Mutating a nanobody against a HIT domain-containing protein

The target is a HIT domain-containing protein from the Microgenomates group.

Target sequence: MESCVFCKIAAGSLPAEKVYEDDEMIVIPDKNPAAAIHLLFISKSHGEEFHSVDPGKLARMLGKVREKIAELKMAYRVAMNGMGATLVSNHLHIHLLEKVSADRPV

Starting nanobody, numbered sequentially along the chain: QVQLVESGGGLVQAGGSLRLSCAASGFTFSPIIMAWYRQAPGKEREWVAAIRKDLSNIKYADSVKGRFTISRDNAKNTVYLQMNSLKPEDTAVYYCYVLRTRLYWGQGTQVTVSA

This is the structural model for those sequences.
Amino acid sequence: MESCVFCKIAAGSLPAEKVYEDDEMIVIPDKNPAAAIHLLFISKSHGEEFHSVDPGKLARMLGKVREKIAELKMAYRVAMNGMGATLVSNHLHIHLLEKVSADRPV
Amino acid sequence: QVQLVESGGGLVQAGGSLRLSCAASGFTFSPIIMAWYRQAPGKEREWVAAIRKDLSNIKYADSVKGRFTISRDNAKNTVYLQMNSLKPEDTAVYYCYVLRTRLYWGQGTQVTVSA
């Protein structure tokens, strides 16, 4: 997927500051953060969505999110934007943000 | 092992200045993000300022914009917070916060601003 920024980061052709990496995911700070700490947990596979990803893989990705939440020790938001709500479609990524306002509707 | 050593806190009169430092050691690679947070008595911990390794993405809380300046020395893995025009409402424990592979908090340094 030549146009997918997350595919390029996973392949190493676009540099990113990796907080964590394994064979299934990469964790990086968002380039345009909405908070002081804004992490992206990015699947290494293109074409996955929240409803279609292997449940075991999703659980392992969320396990890493939970680990970072425990380290964060502040108010947080976890968000996943599906098709139509994200600039990067068909590439599963989870947001973790510290300190979010309750002024946004769910 | 990772250690964060904060310094520079103290008592100051309103309108005064302080410079906080946080020296980070035990990292193989420079921290990706270094930040300052603060917590006043009875209040939630709040973000103050953050700076990335490449210095391209400096962010401040609205309450401190124009008065506080964050900087870092990557050779020393040290982050600074220059606090000018201090107000009593800036009274808090100030915490260094560092991201590399994990998120680390310092123990905090007290800043007290008297009227």

All structures and binding effects here come from computed models of the complex, not from measurements.

The binder's Y97, in CDR3, lies against the target's I37 and L72. What does Y97L do?

Result: It is expected to enhance affinity, and this becomes the best design so far. L97 keeps only the I37 contact, but the binder's L103 now reaches I37 too. A smaller aliphatic side chain probably lets CDR3 settle more closely on this hydrophobic patch.

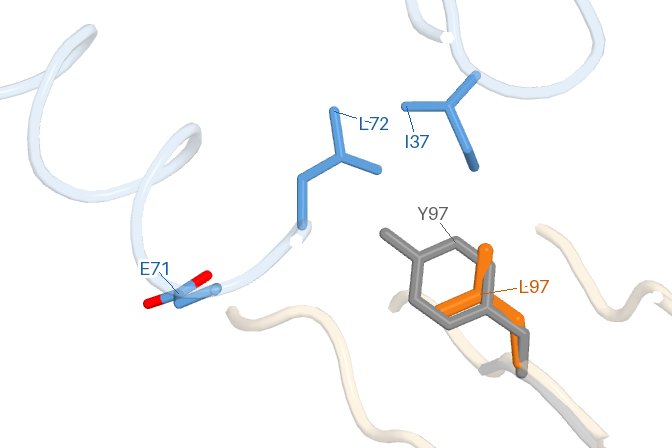
Y97L beside target I37, E71 and L72, with the old side chain gray, the new one orange and target residues blue. These views use one predicted model apiece and draw its polar contacts as dashes; the text counts only contacts that most of the models share.

In CDR2, the binder's R52 hydrogen-bonds to the backbone of target D30 and touches P33. How does R52Y compare?

Result: Predicted binding is about the same, so R52 stays. Tyrosine only grazes the target loop, and the binder's N57 loses its hydrogen bond to the backbone of target K31. The contacts do not show what offsets these losses.

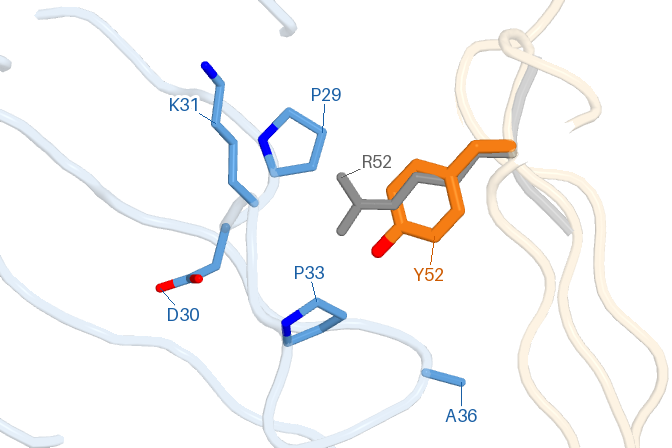
R52Y with target P29, D30, K31, P33 and A36.

The binder's R100, in CDR3, forms a salt bridge with target E17 and a hydrogen bond to the K18 backbone. What follows from R100K?

Result: Little change in affinity is expected, and R100 is kept. Lysine makes neither bond and merely brushes target V19, suggesting that those bonds contribute little.

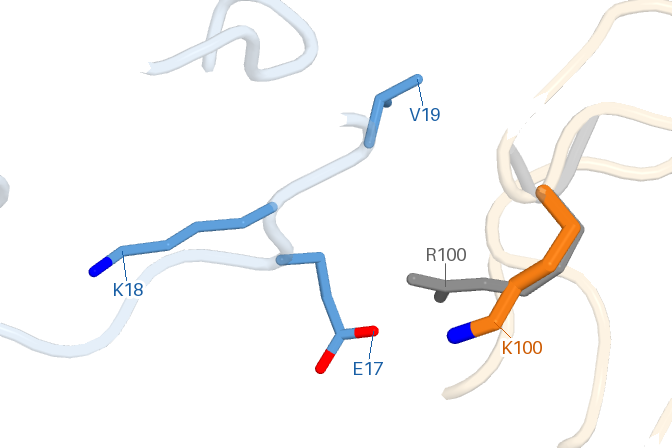
R100K with target E17, K18 and V19.

Also in CDR3, L99 rests on target V19, while R102 lies along target E71 and forms a salt bridge with it. What is the effect of L99W+R102K?

Result: The pair is predicted to diminish binding sharply and is discarded. The model cannot place the binder reliably. Since lysine preserves the charge, crowding by tryptophan is the likelier cause, though neither mutation is tested alone.

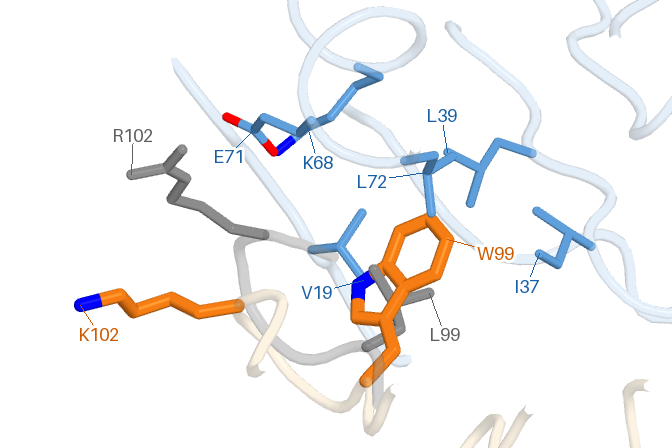
L99W+R102K with target V19, I37, L39, K68, E71 and L72.

The binder's R52 contacts target D30 and P33, and its CDR3 residue T101 hydrogen-bonds through its backbone to target K68. How does R52W+T101R fare?

Result: This design is predicted to boost binding, and both mutations are carried forward. R101 retains the backbone bond, while W52 leans on target K31. The binder's W47 gains a contact with target A35, and its N57 trades the hydrogen bond to K31 for packing. Binder I33 loses its contact with target I37, and binder R100 its salt bridge. The broad indole may suit the target loop, but this design alone cannot assign the credit.

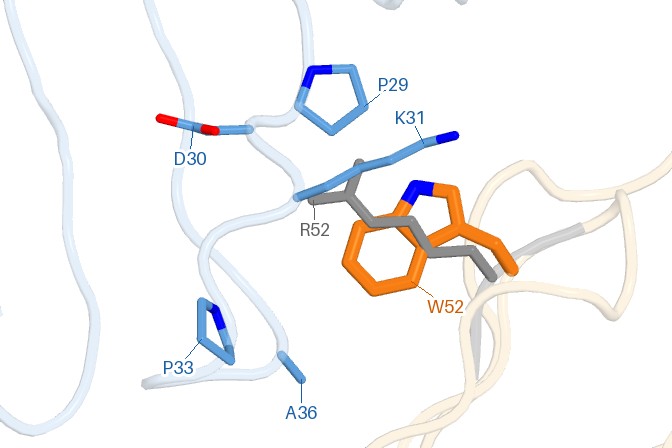
R52W with target P29, D30, K31, P33 and A36.

The binder's K53, in CDR2, pairs with target E17. Its L103, in CDR3, touches target I37, E71 and L72 and makes a backbone hydrogen bond to E71. What happens with K53I+L103N?

Result: A large drop in affinity is expected, so neither is kept. No dependable complex emerges. Losing the salt bridge could matter, as could putting a polar amide against hydrophobic residues.

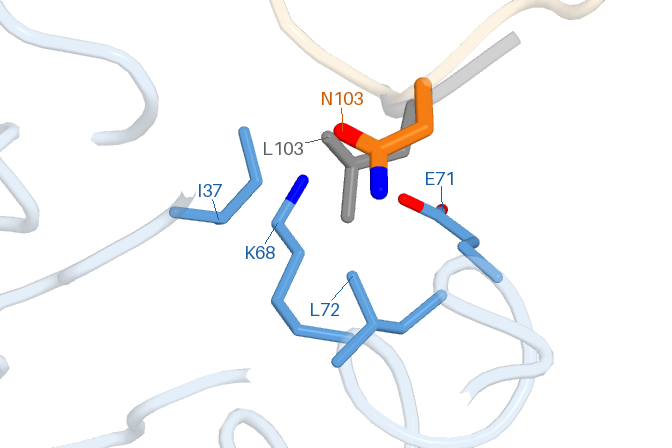
L103N with target I37, K68, E71 and L72.

The binder's R101 bonds through its backbone to target K68, and L103 sits among target I37, E71 and L72. What does R101S+L103F change?

Result: Predicted binding holds level, and the best design so far stands. Both backbone bonds survive, and F103 also reaches target L39. Binder I33 gains target P29, but binder W47 and A50 lose target A35 and A36, so gains and losses may cancel.

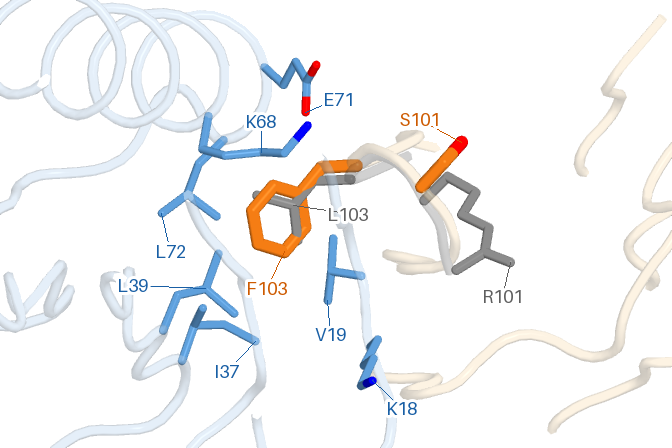
R101S+L103F with target K18, V19, I37, L39, K68, E71 and L72.

In CDR1, the binder's I33 only skims target P29 and A36. What comes of I33F?

Result: It is expected to reduce affinity and is dropped. F33 reaches target I37, and binder R100 regains its salt bridge. However, binder W52 shifts from target K31 to P33, while W47 and A50 lose target A35 and A36. The ring seems to displace its neighbors from the loop.

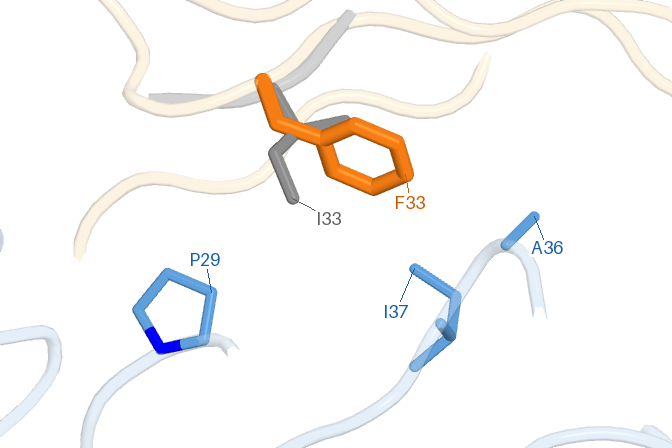
I33F with target P29, A36 and I37.

The binder's L97 contacts target I37, and its R100 now lies at the fringe of target K18 and V19. How does L97F+R100P perform?

Result: Binding is predicted to diminish greatly, and the pair is rejected. The binder's placement becomes uncertain. Phenylalanine restores aromatic bulk where leucine did better than tyrosine, and proline may distort CDR3; either could be responsible.

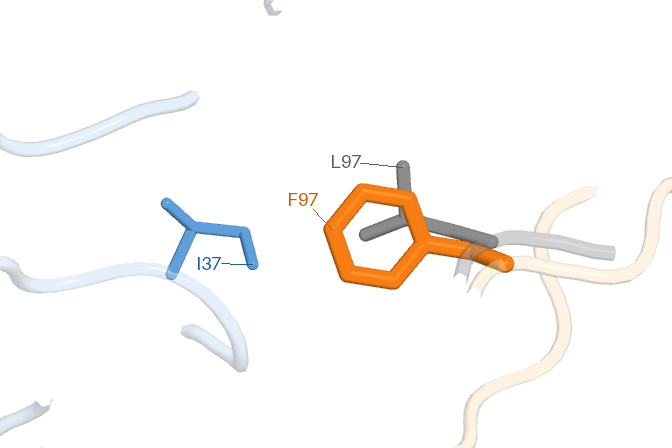
L97F with target I37.

The binder's R101 holds target K68 by a backbone hydrogen bond. What does the reversion R101T do?

Result: Expected affinity hardly moves, and R101 remains. Threonine makes the same bond, as serine did, so the side chain appears unimportant. This points to R52W as the source of the earlier pair's gain.

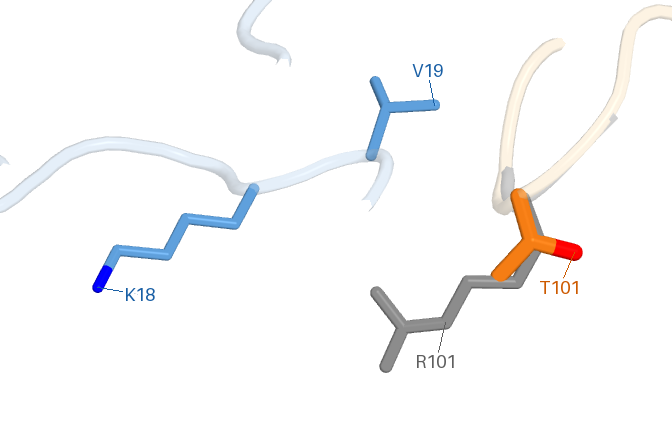
R101T with target K18 and V19.

The binder's A35, in CDR1, makes only glancing contact with target A36. What is the outcome of A35I?

Result: The mutation is predicted to diminish binding, so alanine stays. I35 meets target A36 and I37, and binder I33 gains target P29, but binder W47, A50 and W52 lose target A35, A36 and K31, respectively. As with I33F, added bulk probably wedges the loop away.

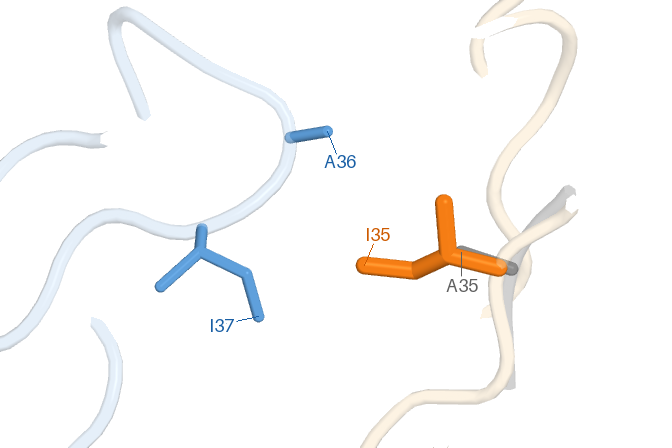
Binder mutation A35I with target A36 and I37.

The binder's W52 rests against target K31. How does W52Y fare?

Result: Reduced affinity is expected, and tryptophan is retained. Tyrosine sits loosely by target P29, D30, P33 and A36. Although binder I33 gains target P29, binder W47 and N57 lose target A35 and K31. The smaller ring apparently covers the loop less well.

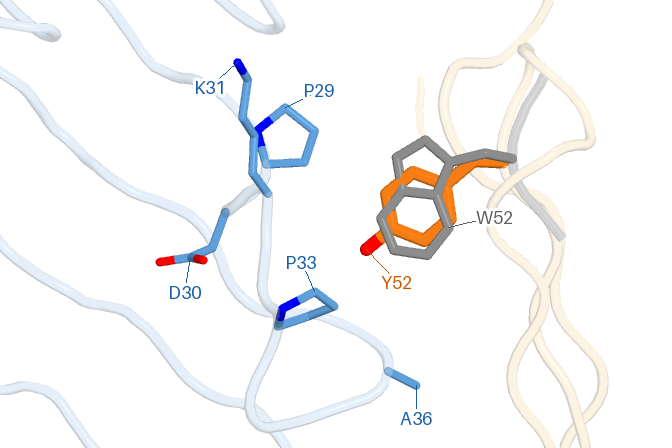
W52Y with target P29, D30, K31, P33 and A36.

The binder's L99 now spans target V19 and I37, and R102 keeps its salt bridge to target E71. What about L99S+R102L?

Result: This pair is predicted to diminish binding severely and is set aside. The model finds no trustworthy arrangement. Serine gives up hydrophobic surface and leucine cannot pair with glutamate, but their effects are not separated.

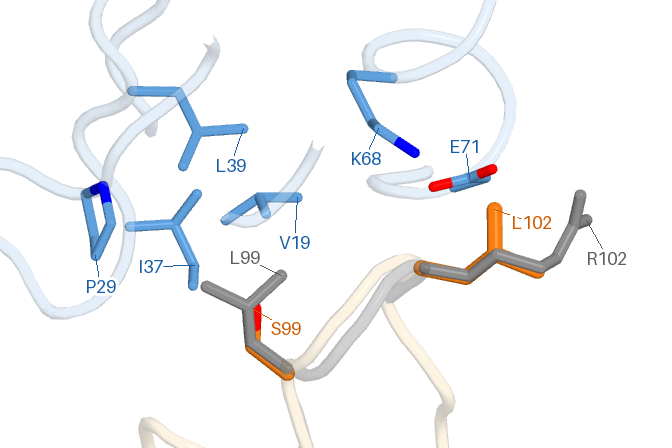
L99S+R102L laid onto the earlier design's pose, with target V19, P29, I37, L39, K68 and E71.

The binder's L103 touches target I37, E71 and L72, with its backbone bonded to E71. What does L103I do?

Result: The swap is expected to enhance affinity, giving a new best design so far. I103 keeps the bond and the E71 and L72 contacts but loses I37. The contacts do not explain the gain; perhaps the β-branched side chain steadies the bonded backbone.

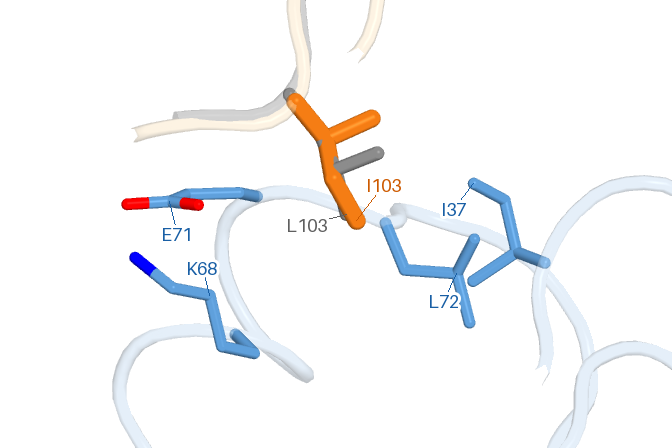
L103I with target I37, K68, E71 and L72.

The binder's K53 forms a salt bridge with target E17. What is the effect of K53N?

Result: Binding is predicted to be essentially unchanged, and K53 stays. Asparagine hydrogen-bonds to E17, and binder R100 takes up a salt bridge with it. A positive charge at position 53 therefore seems dispensable.

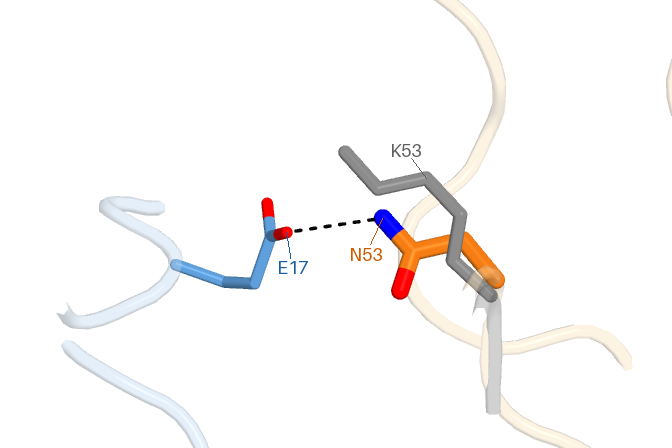
K53N with target E17.

With I103 in place, the binder's W52 lies across target P29, D30 and K31. How does W52Y compare in this setting?

Result: It is again expected to reduce affinity and is not adopted. Tyrosine makes only faint contact with the loop, and binder K59 loses target P33. Two backgrounds now suggest that the indole's larger surface matters.

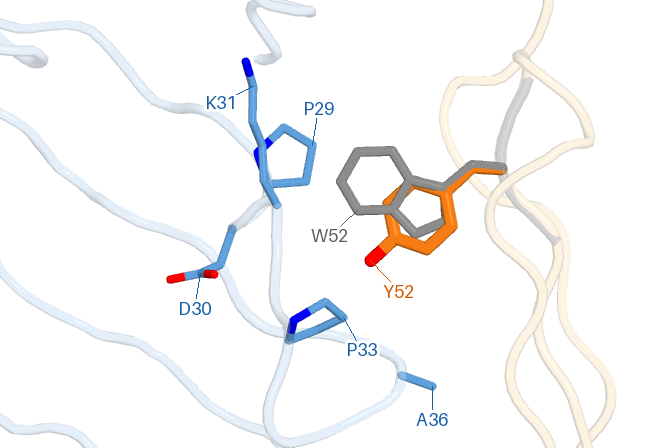
W52Y with target P29, D30, K31, P33 and A36.

The binder's R102 runs alongside target E71 and pairs with its charge. What follows from R102S?

Result: No appreciable change in affinity is expected, so R102 is kept. Serine hydrogen-bonds to E71, which apparently suffices. That casts more suspicion on position 99 in the two pairs that changed both sites, without proving the case.

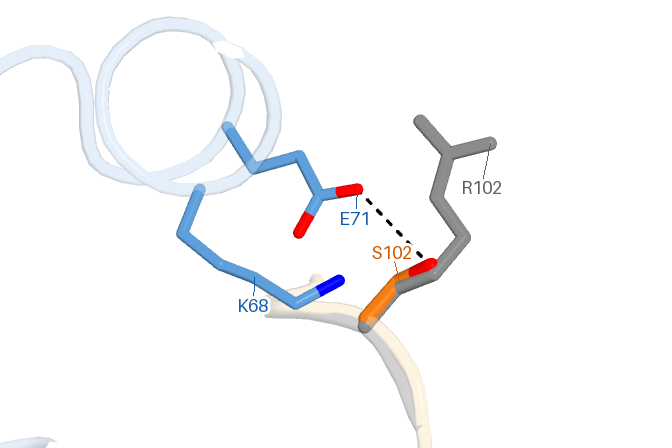
R102S with target K68 and E71.

The binder's R100 is only in marginal contact with target E17, K18 and V19. What does R100Q change?

Result: Predicted binding stays much as it was, and arginine remains. Glutamine just brushes target V19. Together with R100K, this suggests a peripheral position that needs no charge.

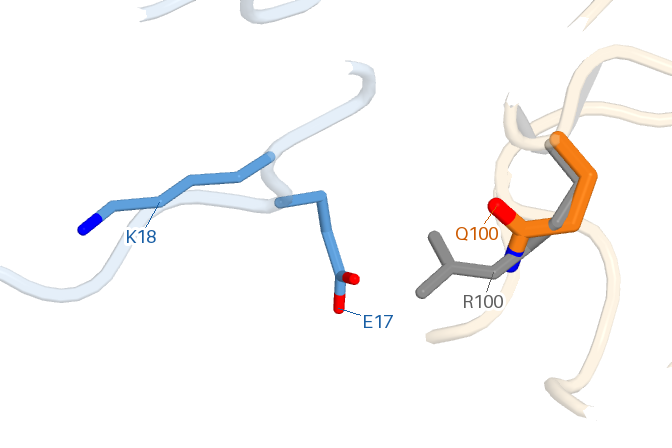
R100Q with target E17 and K18.

The binder's A35 sits at the edge of target A36, while I103 contacts target E71 and L72 and bonds through its backbone to E71. How does A35W+I103R fare?

Result: The pair is expected to reduce affinity drastically and is discarded. No credible binding mode is found. Tryptophan may crowd a site where even isoleucine was unfavorable, and arginine brings charge to a hydrophobic contact; either or both could be the cause.

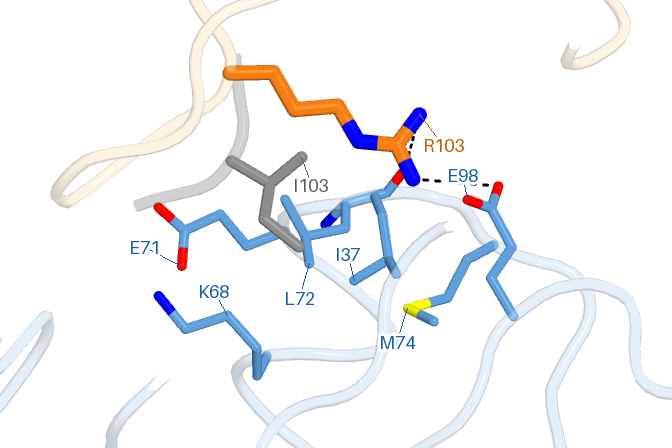
I103R with target I37, K68, E71, L72, M74 and E98.

The best design overall carries R52W+Y97L+T101R+L103I. It has a confidently modelled interface and is predicted to bind far better than the starting nanobody.

Final sequence: QVQLVESGGGLVQAGGSLRLSCAASGFTFSPIIMAWYRQAPGKEREWVAAIWKDLSNIKYADSVKGRFTISRDNAKNTVYLQMNSLKPEDTAVYYCLVLRRRIYWGQGTQVTVSA

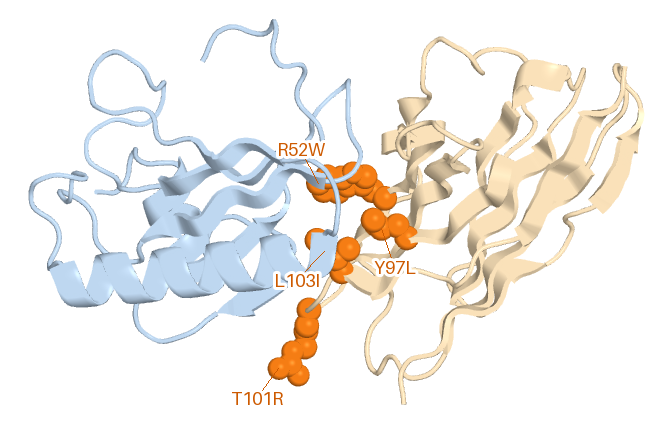
The final complex, with the target pale blue, the binder pale orange and side chains that differ from the start as orange spheres.

Against this target, the predictions favor medium-sized aliphatic side chains in CDR3: L97 against target I37, L99 across V19 and I37, and I103 against E71 and L72. On the target loop from P29 to A36, they favor tryptophan at binder position 52 over arginine or tyrosine, supported by W47, A50, N57 and K59. The binder's I32 on target E17 and V19, Y37 on target A36, M74 and E98, and W105 on target E71, L72 and M74 complete the interface, though none was varied.

Binder positions 101 and 103 supply backbone hydrogen bonds to target K68 and E71, and 101 accepts several side chains. Positions 53, 100 and 102 each tolerate a neutral polar residue, so no single salt bridge appears essential. The predictions argue against extra bulk at binder positions 33 and 35, where new contacts come at the expense of existing ones. Evidence from paired mutations also cautions against tryptophan or serine at 99, phenylalanine at 97, proline at 100, and polar or charged side chains at 103.